Designing a nanobody against a DnaA C-terminal domain protein

The target is the chromosomal replication initiator DnaA C-terminal domain-containing protein from Alistipes indistinctus.

Target sequence: MQKIVERYAAACGFSLEEIIGSSRRSDLSIVRQLIWKRLRDRHASCVELTRLFNRRSHSVIVHGIQRAEGLLEIGDRKALGYQKRMDDV

Starting nanobody binder, numbered sequentially rather than by an antibody scheme: QVQLVESGGGLVQPGGSLRLSCAASRSNISSRSFGWYRQAPGKERESVASHFIRGFMWYADSVKGRFTISRDNAKNTVYLQMNSLKPEDTAVYYCTTFSDDEPPYSWGQGTQVTVSS

Folding the sequences together gives this model.
């Protein structure tokens, strides 16, 4: 799982360290949440995601995925753009 | 230190409606996201609906088209309108607040909703 996360992060212009960390600088939050949604859609559990991203609670992952779904649904330009970059991984 | 109090639960027949309220105190809700969760006997607590700061909403598939989350910043209150209720909606409903990238840090005591003929 960590290698594919690194590839998604790189496609969006971020390092693995930046993506796994807690910084909300730039578009890190939105890219992170899009990665969580993509991995959940590929059967990653919230437990696995919570561990990999060193979060305190599964609800962070749950709410992050909900936000990513909402942003994509309303056609947010940043969310759509990053999703397209990840499609080429 | 936000405090959340749920109310509006009760016993209702299938097809009926209820409106749950979540009154917040000791903090302003205008800069927060809110969620409703529910827990049925013998089941894990599940997210039902979320209202994000940016004004969009999320709903679980099982409640889409039937439930509506809303907020009234002037009353410092969040609502869950539940229509077309089914027996499987029977649960204790909890209101919570959260920020991006942080877990929920406040929960109410919950309010019981029972849908039974």
């Amino acid at each position: 799982m960590q290698k594919i996360v690194e590839r998604y992060a790189a496609a969006c212009g971020f390092s693995l360290e930046e993506i796994i960390g807690s910084s909300r600088r730039s578009d890190l939050s939105i890219v992170r949440q899009l990665i969580w949604k993509r991995l959940r859609d590929r059967h990653a559990s919230c437990v696995e995601l919570t561990r990999l991203f060193n979060r305190r609670s599964h609800s962070v992952i749950v709410h992050g995925i909900q936000r990513a779904e909402g942003l994509l649904e309303i056609g947010d330009r940043k969310a759509l753009g990053y999703q397209k970059r990840m499609d080429d991984v | 230190q936000v405090q959340l109090v749920e109310s509006g639960g009760g016993l209702v027949q299938p097809g009926g409606s209820l409106r749950l309220s979540c009154a917040a105190s000791r903090s302003n809700i205008s800069s927060r996201s809110f969620g409703w969760y529910r827990q049925a006997p013998g089941k894990e607590r599940e997210s039902v609906a979320s209202h994000f700061i940016r004004g969009f909403m999320w709903y679980a598939d099982s409640v889409k088209g039937r439930f509506t989350i809303s907020r009234d910043n002037a009353k410092n209150t969040v609502y869950l309108q539940m229509n077309s209720l089914k027996p499987e909606d029977t649960a204790v409903y909890y209101c919570t607040t959260f920020s991006d990238d942080e877990p929920p840090y406040s929960w109410g005591q919950g309010t019981q909703v029972t849908v039974s003929s």

Every structure and effect on binding described here is computed by a model rather than measured.

What does F52→Q in the binder's CDR2 loop do?

Prediction: The design is far less likely to bind than the starting nanobody, by the model. F52 rests against Q66 and R67 on a target helix, and glutamine probably cannot replace its flat, nonpolar face. No reliable pose emerges, and F52 stays.

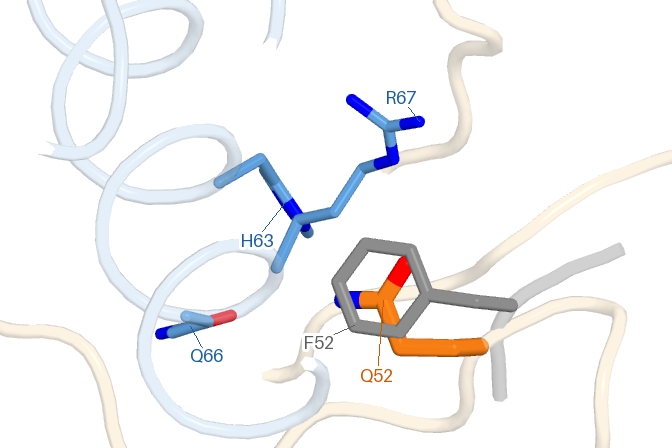
F52→Q near target H63, Q66 and R67, with the old side chain gray, the new one orange and target residues blue. Throughout, dashed lines are the polar contacts of just the one model drawn; the text follows the consensus of the predictions, so the two can differ.

How does F52→L fare at the same position?

Prediction: Predicted binding is reduced relative to the start, again without a dependable pose. Leucine is nonpolar but has no ring, which suggests that contact with target Q66 and R67 depends on shape as well as hydrophobicity.

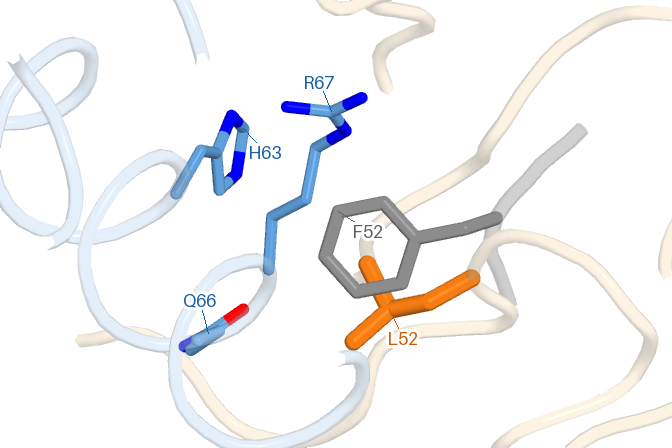
F52→L beside target H63, Q66 and R67.

What follows from F56→W + F98→S, in CDR2 and CDR3?

Prediction: The design greatly underperforms the start in silico. Binder F56 lies against target R67, G70 and L71, and binder F98 against target H63. Tryptophan may crowd the helix while serine leaves the histidine uncovered, but the pose is uncertain and either substitution could be responsible.

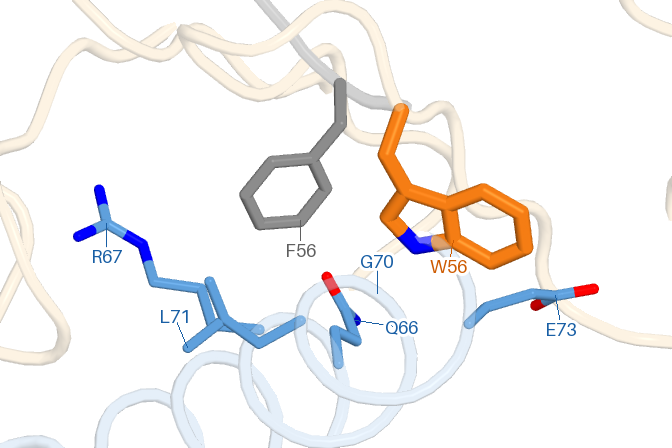
F56→W near target R67, G70 and L71.

What is the effect of S50→V + D101→R?

Prediction: It is predicted to bind far worse than the start, with no trustworthy pose. Valine lacks the hydroxyl with which binder S50 hydrogen-bonds to target Q66. In CDR3, D101 touches target R24 and hydrogen-bonds to target S29, so an arginine there may be repelled by R24.

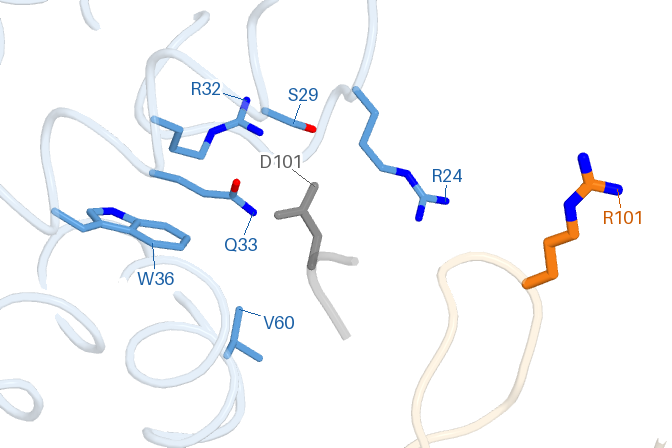
D101→R overlaid on the earlier pose, near target R24, S29 and R32.

How does F56→Y + P103→Y compare with the start?

Prediction: Predicted binding is greatly reduced. One substitution adds a hydroxyl to the ring lying on target R67, G70 and L71, and the other puts a bulky ring where a CDR3 proline meets target V60. Either might fit poorly, but the new pose is too uncertain to tell.

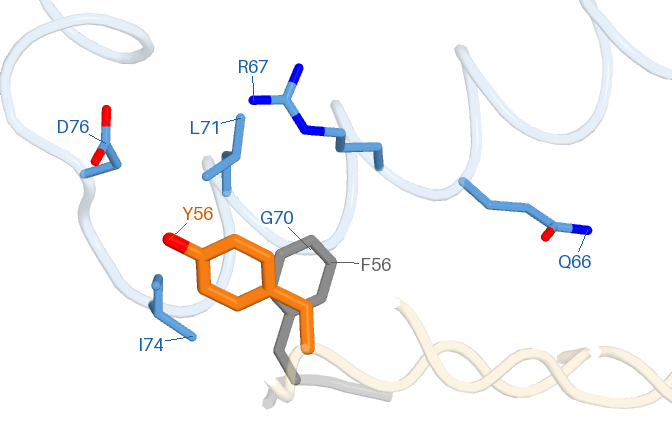
F56→Y beside target R67, G70 and L71.

What happens with P103→E alone?

Prediction: Predicted binding is improved, and this becomes the best design so far. Glutamate keeps the proline's contact with target V60, reaches target R55 and R56, and hydrogen-bonds to the target backbone at R56 and S57. An acid plausibly suits this arginine-rich loop. Elsewhere, binder F52 gains contact with target H63 as framework Y37 loses it, and binder R54 no longer sits near the like charge of target R67.

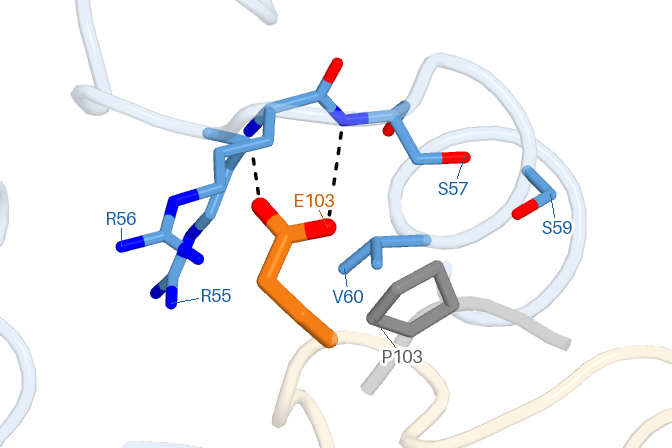
P103→E with target R55, R56, S57 and V60.

With E103 carried forward, what does F56→K + S99→E do?

Prediction: The design is much less likely to bind than the best so far, by the model, and has no reliable pose. Binder F56 covers target R67, G70, L71 and I74, a largely nonpolar patch with a positive edge that probably disfavors lysine. Binder S99 only grazes target R24, and the glutamate's effect is unclear.

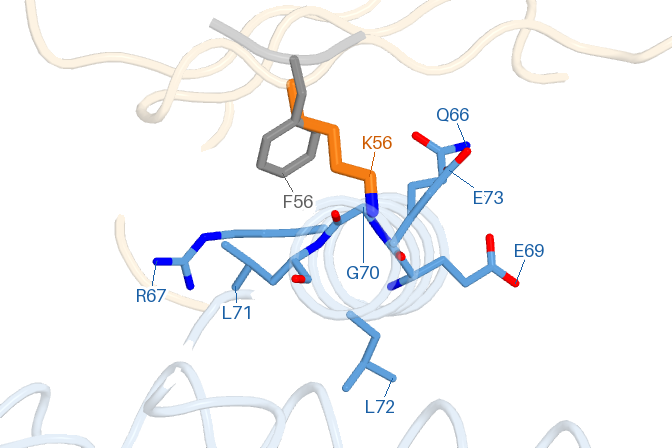
F56→K overlaid on the earlier pose, near target R67, G70 and L71.

What about F56→Y + P104→K?

Prediction: It falls far below the best design so far in silico. Tyrosine contacts target E69, G70 and E73, giving up R67, L71 and I74. Binder P104 brushes target S57, S59 and V60, whereas lysine finds no stable partner, perhaps because the nearby surface is positive. New contacts, including a salt bridge from binder E103 to target R55, apparently do not compensate.

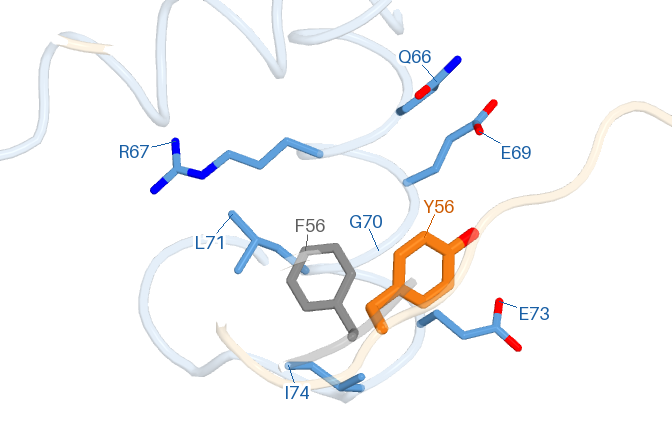
F56→Y among target E69, G70, L71, E73 and I74.

How does F52→L + W58→A fare in CDR2?

Prediction: It is predicted to bind much worse than the best design so far. Both binder rings lie against target Q66, and F52 also meets target H63 and R67. Smaller side chains probably leave this helix poorly covered, although no dependable pose shows it.

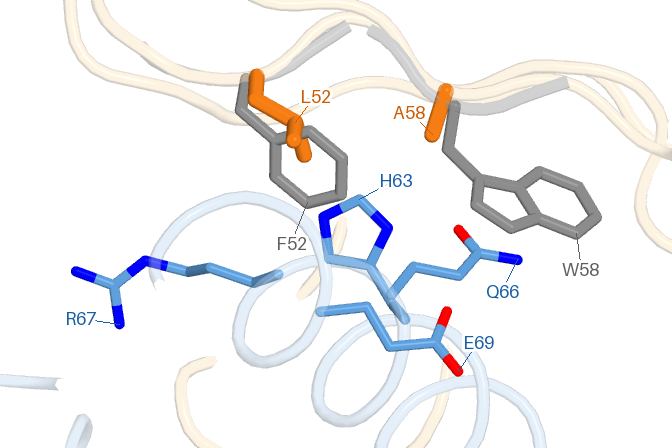
F52→L + W58→A overlaid on the earlier pose, near target H63, Q66 and R67.

What does F98→W + E102→G do in CDR3?

Prediction: It outperforms the best design so far in silico, and both substitutions are kept. Binder F98 touches target S59, V60 and H63, while the tryptophan concentrates on H63. Binder Y37 regains its hydrogen bond to that histidine as binder F52 loses contact with it. Glycine gives up a salt bridge to target R24 but may let the loop settle more easily. Neither substitution can be credited alone.

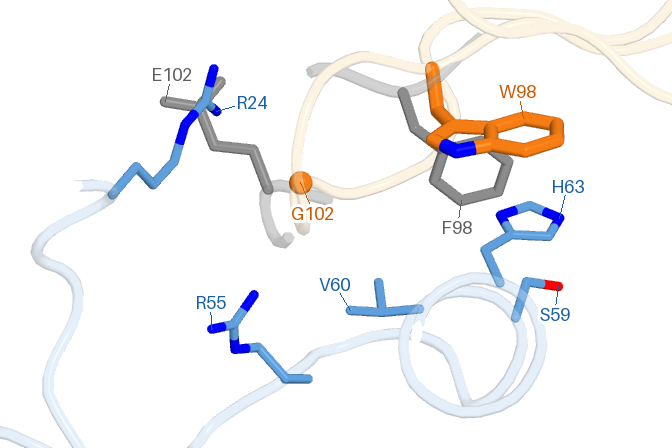
F98→W + E102→G with target R24, V60 and H63.

On this new background, what follows from F52→Q + D100→Y?

Prediction: Predicted binding is reduced. Binder D100 only skims target R24 and Q33, whereas tyrosine makes backbone-mediated hydrogen bonds with both and lies against target S29 and R67. However, binder Q52 loses the contact with target Q66, and binder F56 slips off target R67. These CDR2 losses may outweigh the gains.

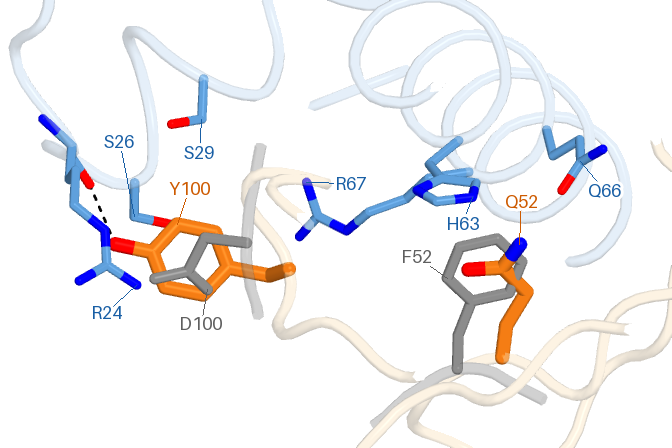
F52→Q + D100→Y near target R24, S29, Q66 and R67.

What is the effect of F52→T + R54→N?

Prediction: The design is far less likely to bind than the best so far, by the model. Neither new residue holds a steady contact, so the ring against target Q66 and R67 and the arginine's salt bridge to target D76 both go unreplaced. Binder F56 also leaves target R67, L71 and I74, suggesting that its neighbors help position it.

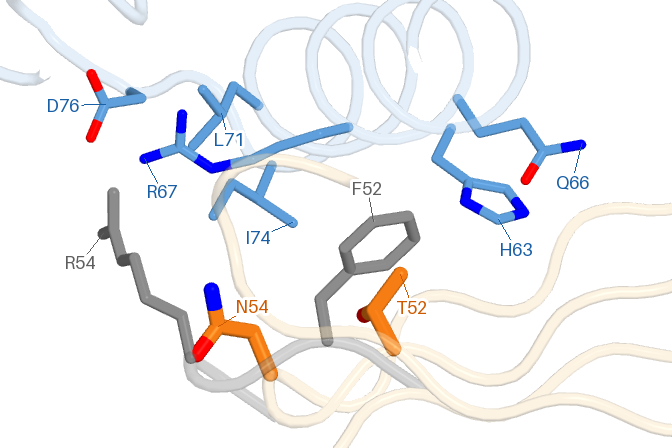
F52→T + R54→N near target Q66, R67, L71 and D76.

How does D101→T + G102→S compare with the best design so far?

Prediction: It is predicted to bind worse. Binder D101 now forms salt bridges with target R32 and R55 and a hydrogen bond with target S29. Threonine merely touches target R24 and S29, and serine touches R24. Lost charge pairing is a likely cause, though losing glycine's flexibility may contribute.

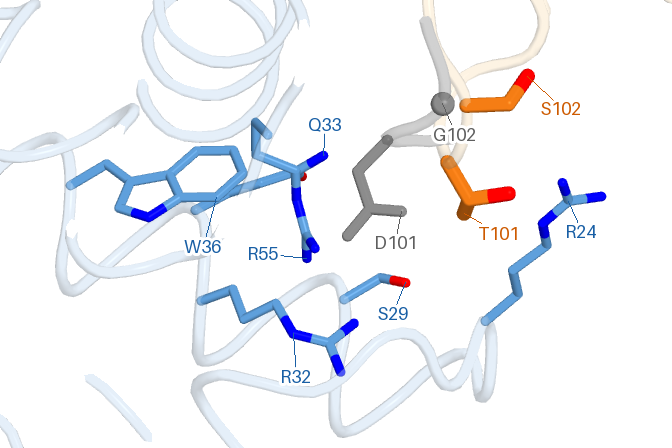
D101→T + G102→S near target R24, S29, R32 and R55.

What happens with D101→Q + E103→L?

Prediction: It underperforms the best design so far in silico. Glutamine rests on target R24 without the aspartate's salt bridges. Leucine keeps contact with target V60, but its side chain cannot hydrogen-bond to the target backbone at R56 and S57. Simple contact seems a poor exchange for these polar interactions.

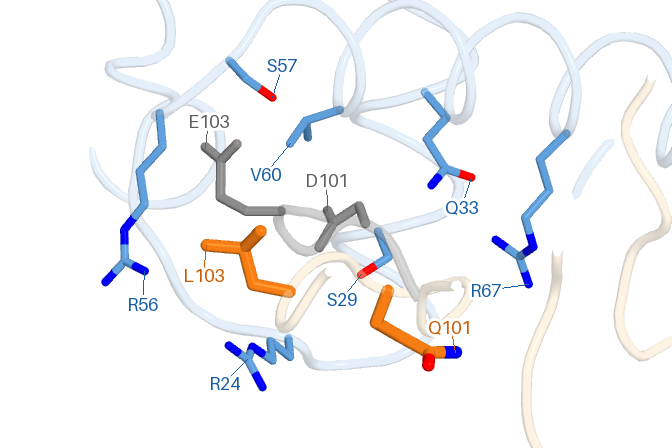
D101→Q + E103→L near target R24, R56, S57 and V60.

What does F52→Q do by itself in the best design so far?

Prediction: Predicted binding is sharply reduced. Glutamine touches target R67 but not Q66, and binder F56 loses target L71 and I74. The drop is larger than with F52→Q + D100→Y on the same background, suggesting that the tyrosine partly offsets the missing ring.

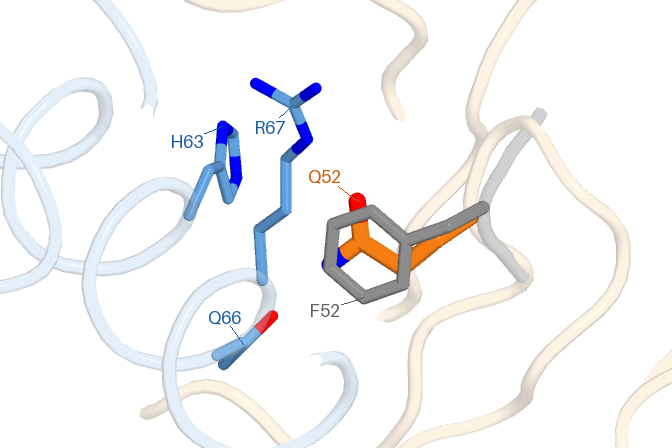
F52→Q beside target H63, Q66 and R67.

How does D101→S + E103→F fare?

Prediction: By the model, it is less likely to bind than the best design so far. Both new side chains settle against target R24, abandoning the salt bridges to target R32 and R55 and the hydrogen bonds to target R56 and S57. Again, this basic region appears to prefer acids.

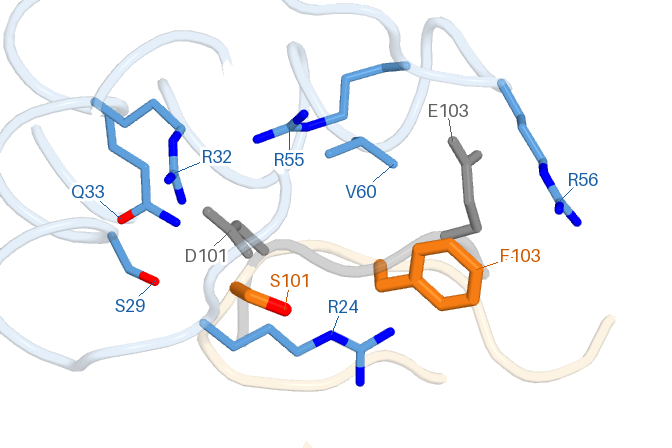
D101→S + E103→F near target R24, R32, R55 and R56.

What follows from R54→P + D101→S?

Prediction: It is predicted to bind worse than the best design so far. Proline only brushes target L71 and cannot pair with target D76, while serine trades the aspartate's salt bridges for contact with target R24. Both loops lose charge pairs, so either substitution could explain the result.

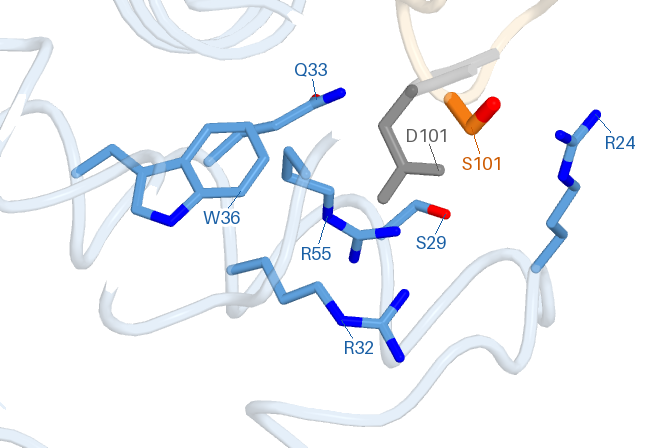
D101→S near target R24, S29, R32 and R55.

What is the effect of M57→T + P104→E?

Prediction: Predicted binding is improved over the best design so far, and both substitutions are kept. Binder P104 touches target S59, whereas glutamate forms a salt bridge with target R24, which binder S99 and E103 now engage too. Binder position 57 has no stable target contact before or after. The added acid is the more apparent explanation, but it is not tested alone.

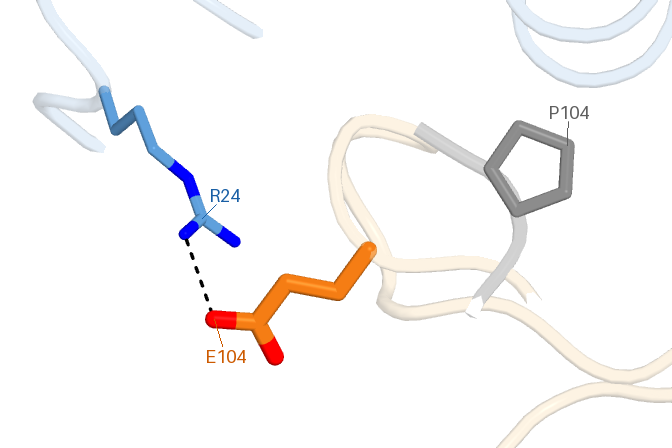
P104→E beside target R24, with the old binder overlaid on the new pose.

From there, what does R54→S + G102→S do?

Prediction: It greatly underperforms the best design so far in silico. Neither serine holds a steady contact. The salt bridge to target D76 disappears, as does glycine's light touch on target V60, and binder F56 loses target L71 and I74. A loosened CDR2 may be responsible, although CDR3 contacts also rearrange.

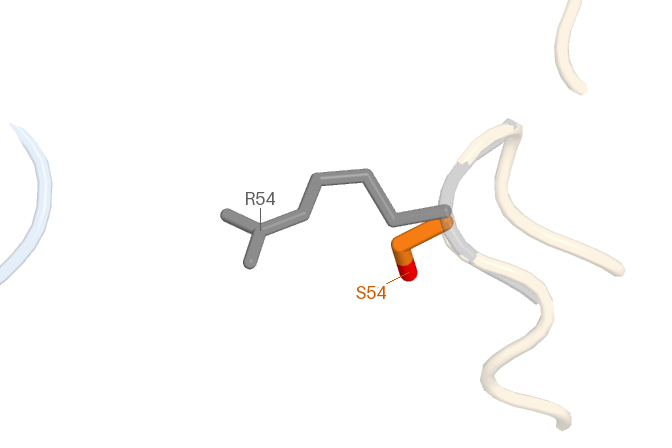
R54→S with the old binder overlaid on the new pose and no target residue close enough to draw.

The best design overall carries M57→T + F98→W + E102→G + P103→E + P104→E. It is predicted to bind far better than the start, with a confidently modelled interface.

Final sequence: QVQLVESGGGLVQPGGSLRLSCAASRSNISSRSFGWYRQAPGKERESVASHFIRGFTWYADSVKGRFTISRDNAKNTVYLQMNSLKPEDTAVYYCTTWSDDGEEYSWGQGTQVTVSS

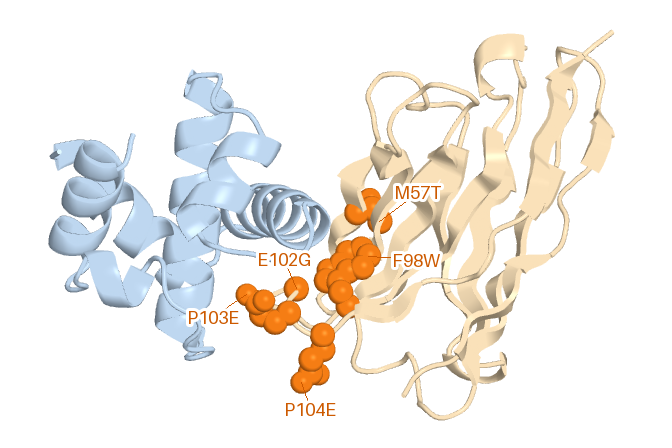
The final complex, with the target pale blue, the binder pale orange and side chains that differ from the start as orange spheres.

The predictions favor a binder that covers the target helix with aromatic rings: W98 on target H63, F52 on target Q66 and R67, W58 on target Q66, and F56 on target R67, G70, L71 and I74. The evidence is most direct for F52, since the others change only in pairs. Around these rings, binder Y37 hydrogen-bonds to target H63, binder S47 and S50 to target Q66, and binder R54 supplies a positive partner for target D76.

In CDR3, the predictions favor acids facing the target's arginines: D100 with R67, D101 and E104 with R24, and E103 with R55. Only E103 shows its predicted benefit in isolation, and glycine at binder position 102 may help the loop fit. They argue against replacing the CDR2 rings, removing binder R54, or putting neutral or positive side chains in place of the acids at binder positions 101, 103 and 104.